# Nanobody design against a Bacteroidota GH18 domain-containing protein

The starting design was a nanobody that sat across helices and loops of a GH18 domain-containing protein from Bacteroidota, using all its CDRs and some framework. Every structure and outcome here was computed, and no binding was measured.

Target sequence, possibly a single domain: MFPDTFIALNPDKDYKPTSADSVQLYVTQLPSKPYHEIGILYISTKTNRYDAGVVNQNLAILKKVAAKHGADAIIRLDVTDFNIKGVAVSWE

Starting nanobody: QVQLVESGGGLVQAGGSLRLSCAASGNIGSFNIWGWYRQTPGSQRELVATILRISGSSAGNTNYVDSVKGRFTISGDNAKNTVYLQMSSLKPEDTAVYYCNLNSFRDGGSDSEEYWGQGTQVTVSS

Computed backbone of the complex, before any changes:
């Protein structure tokens, strides 16, 4: 269902899942509170059309995957014609 | 709290040009997906063009529906929180109400906020 969208930075650690609806997104700034990076997020967007609907749908997928792996936020979010990338983080 | 204000619509002869503007009043987020849509009576709104803007960056990814490629150009002005649709080589089939759309993401937010303009009529006479 979901392509391989998560590369764990610490694969032996077990993180308690969070809620996708609560995952915060950061593009231009970093969070001001302490956090640690838990994984790299990636999804390909190279399909027929690129619009707000497609971006929102793919962001929802990334938030769901991030939350499954214990993320509180996605930082360094980078959106291009071809992909969306980011770093999943957990609050300390 | 964001309102989109569209301008630049009107009547134009086939083959002519028109520039639509859409300005956001209020504070928009750091990551914004702008779109122009158009609609004729009895039809659903059709995507025309999108531009992706990040606050503090001049780069923006654009996308167009096939029927307008090479004729329409979407662009933005970050200093004015404004996007434009430059329409050239206009055809009667481009006649529609054109709507501005904004999906705005704030650093630290969970979801986008979506805004629509009221629409501006474009009429292309033969």

Numbering is sequential along each chain, with no antibody scheme. The binder's CDR3 ran along the target's Leu25 to Gln29 loop, hydrogen bonding to its backbone, and reached target Lys63. CDR1 lay against target Val27, Thr28, Ala52, Val55 and Val79, while CDR2 and nearby framework met the region around target Tyr50. Each step changed the binder's best design so far, the incumbent, and was compared with it.

## Step 1: G56S, N103V, S112V

Gly56 in CDR2 had no steady contact. In CDR3, Asn103 touched target Ala52 and hydrogen bonded to target Asn56, which Ser112 grazed. The variant ranked far lower and had no reliable pose. Valine cannot form asparagine's side-chain hydrogen bond, which may have mattered, but the changes were not separated.

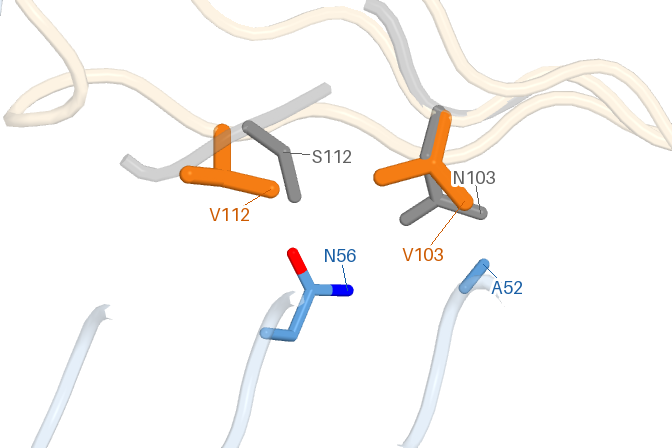
N103V and S112V on the earlier pose near target Ala52 and Asn56, with old side chains gray, new ones orange and target residues blue. Only one of the repeated predictions is pictured each time, with dashes for its possible hydrogen bonds; the text counts only contacts that most of the models share.

## Step 2: T50I

Thr50 in CDR2 hydrogen bonded to the backbone of target Tyr50 and rested against target Asp51. Isoleucine there was expected to make a much weaker binder. No convincing complex emerged, perhaps because a larger, nonpolar side chain replaced the hydroxyl beside polar target groups.

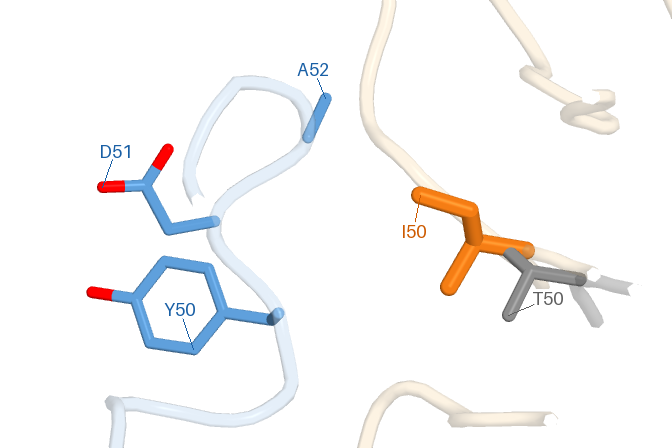
T50I beside target Tyr50, Asp51 and Ala52.

## Step 3: R53I, F105W, S112P

Arg53 in CDR2 had no lasting contact, Phe105 in CDR3 lay against target Leu25 and Leu59, and Ser112 brushed target Asn56. This variant ranked higher and became the incumbent.

Trp105 covered target Val55, Asn56 and Leu59, Pro112 settled against Asn56, and Ile53 stayed uninvolved. Binder Ile33 gained contact with target Asp51 and Ser110 a hydrogen bond to target Lys63, while some CDR2 and framework packing against target Tyr50 and Asp81 was lost. The larger ring may have covered the helix better and proline may have stiffened CDR3, though no change was tested alone.

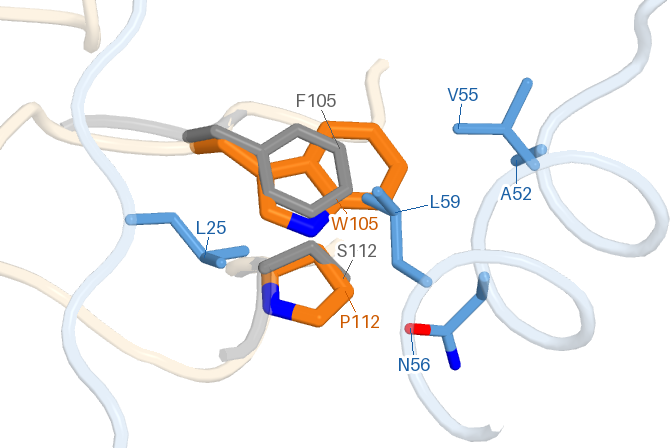
F105W and S112P with target Leu25, Val55, Asn56 and Leu59.

## Step 4: I33D, I54V, P112L

Ile33 in CDR1 contacted target Asp51, Ala52 and Val55. Ile54 in CDR2 skimmed target Val27 and Thr28, and Pro112 met target Asn56. Together, the changes ranked far lower, leaving the pose uncertain. Placing a negative charge near Asp51 and a nonpolar patch was one plausible cause.

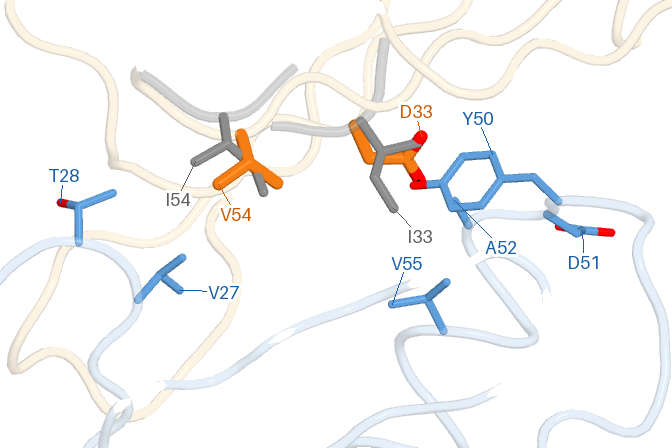
I33D and I54V with target Val27, Thr28, Asp51, Ala52 and Val55.

## Step 5: F31Y, S55W, G109S

Phe31 in CDR1 sat against target Val27, Val55 and Val79, and Ser55 in CDR2 grazed target Thr28. Gly109 in CDR3 shared a backbone hydrogen bond with target Leu25. A much weaker binder was predicted, with no dependable placement. A hydroxyl among the valines or tryptophan's bulk could have been responsible, as could the loss of glycine.

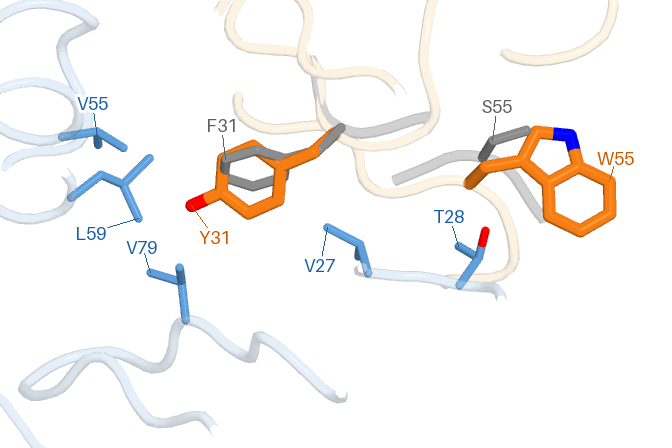
F31Y and S55W near target Val27, Thr28, Val55 and Val79.

## Step 6: I33Q

Ile33 lay against target Asp51, Ala52 and Val55. With glutamine instead, the design ranked far lower. Gln33 kept the first two contacts and hydrogen bonded to the backbone of target Tyr50, but left Val55. Binder Asn61 also lost a hydrogen bond to target Asp81, and Asp107 its packing against target Thr28. As step 4 had hinted, this site seemed to need nonpolar contact more than a polar group.

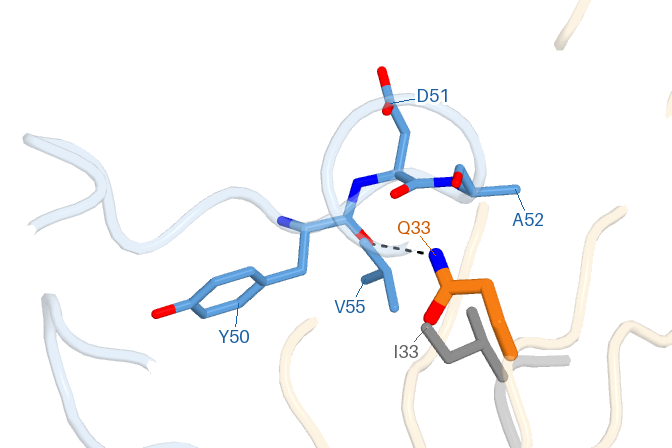
I33Q with target Tyr50, Asp51, Ala52 and Val55.

## Step 7: F31M

Phe31 occupied the patch formed by target Val27, Val55 and Val79. The methionine variant was expected to be a stronger binder and took over as incumbent.

Met31 kept Val27 and Val79 but gave up Val55. Binder Thr50 now hydrogen bonded to the backbone of target Arg49, and both it and Leu52 leaned on target Tyr50. Packing against target Asp51 and the bond from binder Asn61 to target Asp81 were lost. A flexible, still hydrophobic side chain may have let CDR2 settle more favorably.

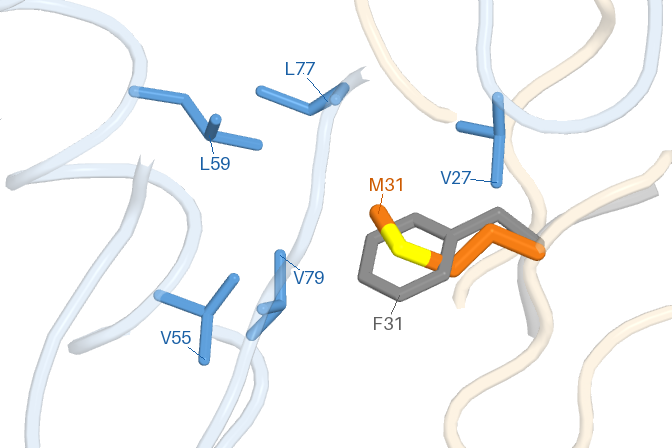
F31M among target Val27, Val55, Leu59, Leu77 and Val79.

## Step 8: G108F

Gly108 in CDR3 paired its backbone with that of target Leu25. Phenylalanine ranked far lower and yielded no trustworthy pose. A bulky ring may have been hard to fit where the chains ran so close.

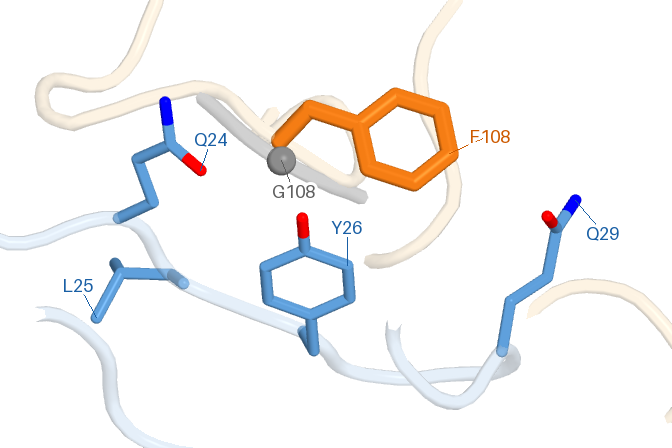
G108F beside target Gln24, Leu25, Tyr26 and Gln29.

## Step 9: T50V, R106Y, D107Y

Thr50 bonded to the backbone of target Arg49 and touched target Tyr50, while Arg106 in CDR3 grazed target Leu25. Asp107 nestled against target Tyr26, Thr28 and Gln29, hydrogen bonding to the backbone from Val27 to Gln29 and to Thr28's side chain. The combination was expected to be a far weaker binder, and its placement was unresolved. Losing the carboxylate or, as in step 2, the hydroxyl could explain this.

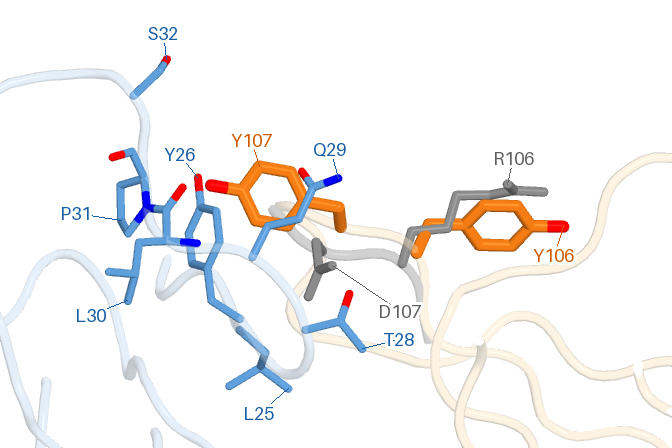
D107Y and R106Y on the earlier pose, near target Leu25, Tyr26, Thr28 and Gln29.

## Step 10: D107S

Asp107 held the hydrogen bond network along target Val27 to Gln29. Serine in its place ranked lower. Ser107 made only glancing contact with target Leu25, Tyr26 and Gln29, and binder Ser30 stopped packing against target Thr28. A short hydroxyl side chain apparently could not replace a carboxylate, which can accept hydrogen bonds from successive backbone NH groups.

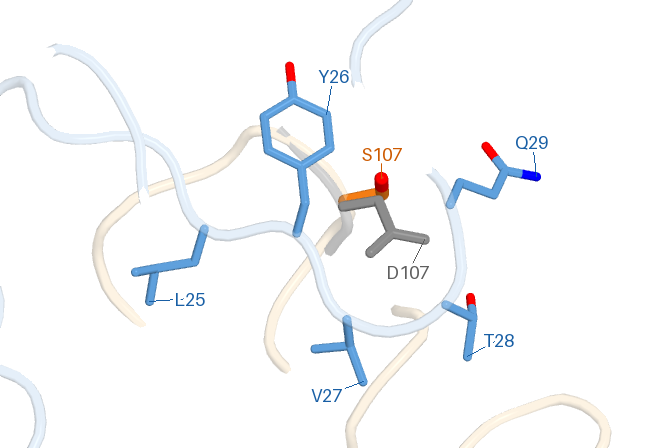
D107S along target Leu25 to Gln29.

## Step 11: L52R, N103V, G108H

Leu52 in CDR2 touched target Tyr50, Asn103 touched target Ala52, and Gly108 bonded to the backbone of target Leu25. The result ranked far lower, without a credible pose. A ring at binder position 108 echoed step 8, and N103V echoed step 1, so the cause remained open.

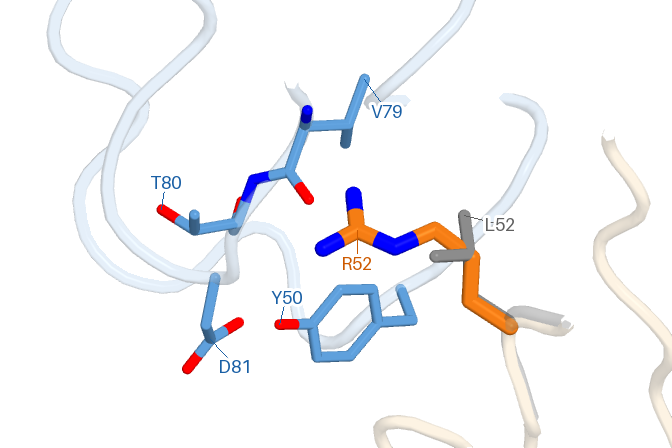
L52R on the earlier pose, near target Tyr50, Val79, Thr80 and Asp81.

## Step 12: G108K, G109E, D111H

Both glycines made backbone hydrogen bonds with target Leu25, and Asp111 in CDR3 formed a salt bridge with target Lys63. This variant was expected to be a weaker binder. Lys108 and Glu109 preserved the backbone bonds, and Lys108 added contact with target Tyr26, but His111 only brushed target Asp21 and Lys63. The missing salt bridge was a likely contributor, although it was not isolated.

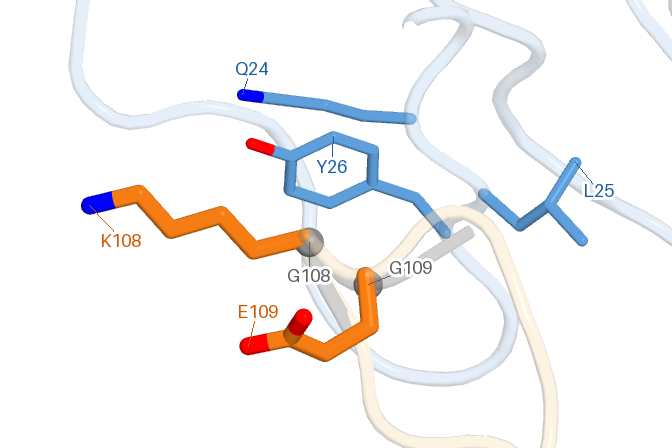
G108K and G109E beside target Gln24, Leu25 and Tyr26.

## Step 13: D107E

Asp107 gripped the target loop from Tyr26 to Gln29. Glutamate ranked about level, so the incumbent stayed. Glu107 retained the hydrogen bonds and added contact with target Val27, while binder Ser30 lost its packing against target Thr28. Set beside serine, this suggested that the carboxylate mattered more than its exact reach.

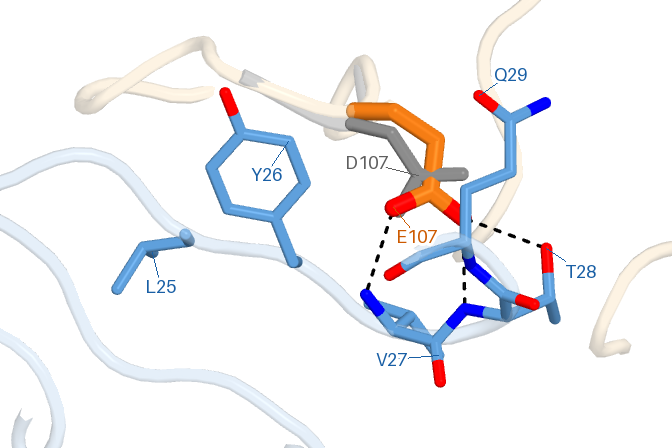
D107E along target Leu25 to Gln29.

## Step 14: G108Y

Gly108 lay backbone to backbone with target Leu25. Tyrosine was predicted to give a much weaker binder, and no firm pose was found. Since lysine had preserved the backbone pairing, the trouble probably came from a rigid ring rather than from having any side chain.

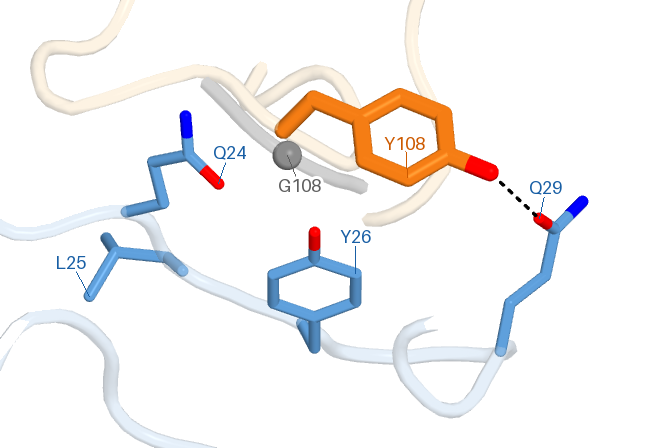
G108Y beside target Gln24, Leu25, Tyr26 and Gln29.

## Step 15: R106F

Arg106 made only slight contact with target Leu25. The ranking was essentially unchanged, and the incumbent was kept. Phe106 was just as peripheral, which probably explained why exchanging a charge for a ring did so little.

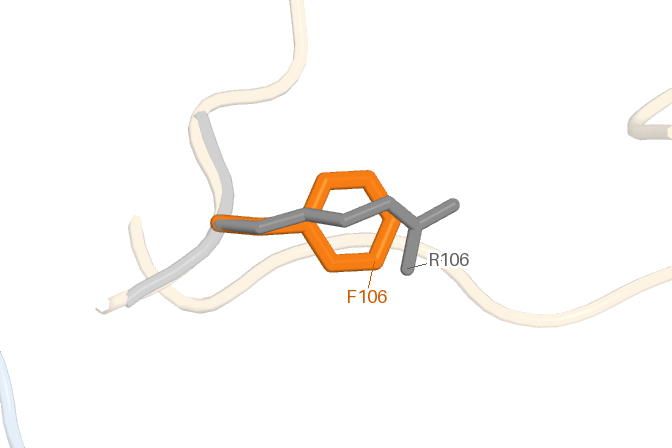
R106F, with no target residue close enough to be drawn.

## Step 16: S30R, G108R, S110K

Ser30 in CDR1 touched and hydrogen bonded to target Thr28, and Gly108 paired with target Leu25. Ser110 in CDR3 hydrogen bonded to target Lys63 and the backbone of target Val23. The variant ranked about the same and did not replace the incumbent.

Its pose was different, however. Arg30 formed a salt bridge with target Asp81, Arg108 lay against target Phe82, and Lys110 grazed target Asp78. The added positive charges may have favored this acidic surface, so the tie did not show that the original pose tolerated them.

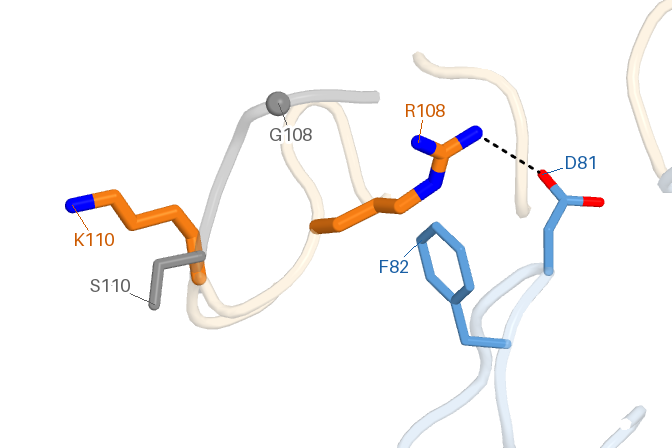
S110K and G108R, with the old binder laid onto the new pose and target Asp81 and Phe82 drawn.

## The final design and what the target wants

The best design came from step 7 and carried F31M, R53I, F105W and S112P. It ranked far higher than the start, with a confidently predicted interface.

Final nanobody: QVQLVESGGGLVQAGGSLRLSCAASGNIGSMNIWGWYRQTPGSQRELVATILIISGSSAGNTNYVDSVKGRFTISGDNAKNTVYLQMSSLKPEDTAVYYCNLNSWRDGGSDPEEYWGQGTQVTVSS

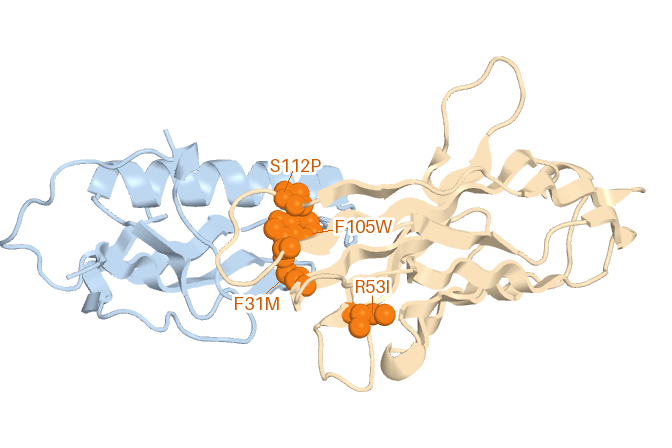
The final complex, with the target pale blue, the binder pale orange and side chains that differ from the start as orange spheres.

The predictions favored a CDR3 laid along the target's Leu25 to Gln29 loop, with aspartate or glutamate at binder position 107 and backbone pairing from glycines at 108 and 109. They also supported keeping Asp111 opposite target Lys63, though it was never changed alone.

On the nonpolar surface, they favored methionine at binder position 31 against target Val27 and Val79, and isoleucine at 33 against target Ala52 and Val55. Trp105 and Pro112 on the target helix around Asn56 were supported only as a group with Ile53. Binder position 50 appeared to need threonine's hydroxyl for the target backbone near Arg49 and Tyr50, whereas 106 accepted arginine or phenylalanine.

The predictions argued against rings at binder position 108, polar or charged side chains at 33, purely nonpolar ones at 50, and losing the carboxylate at 107.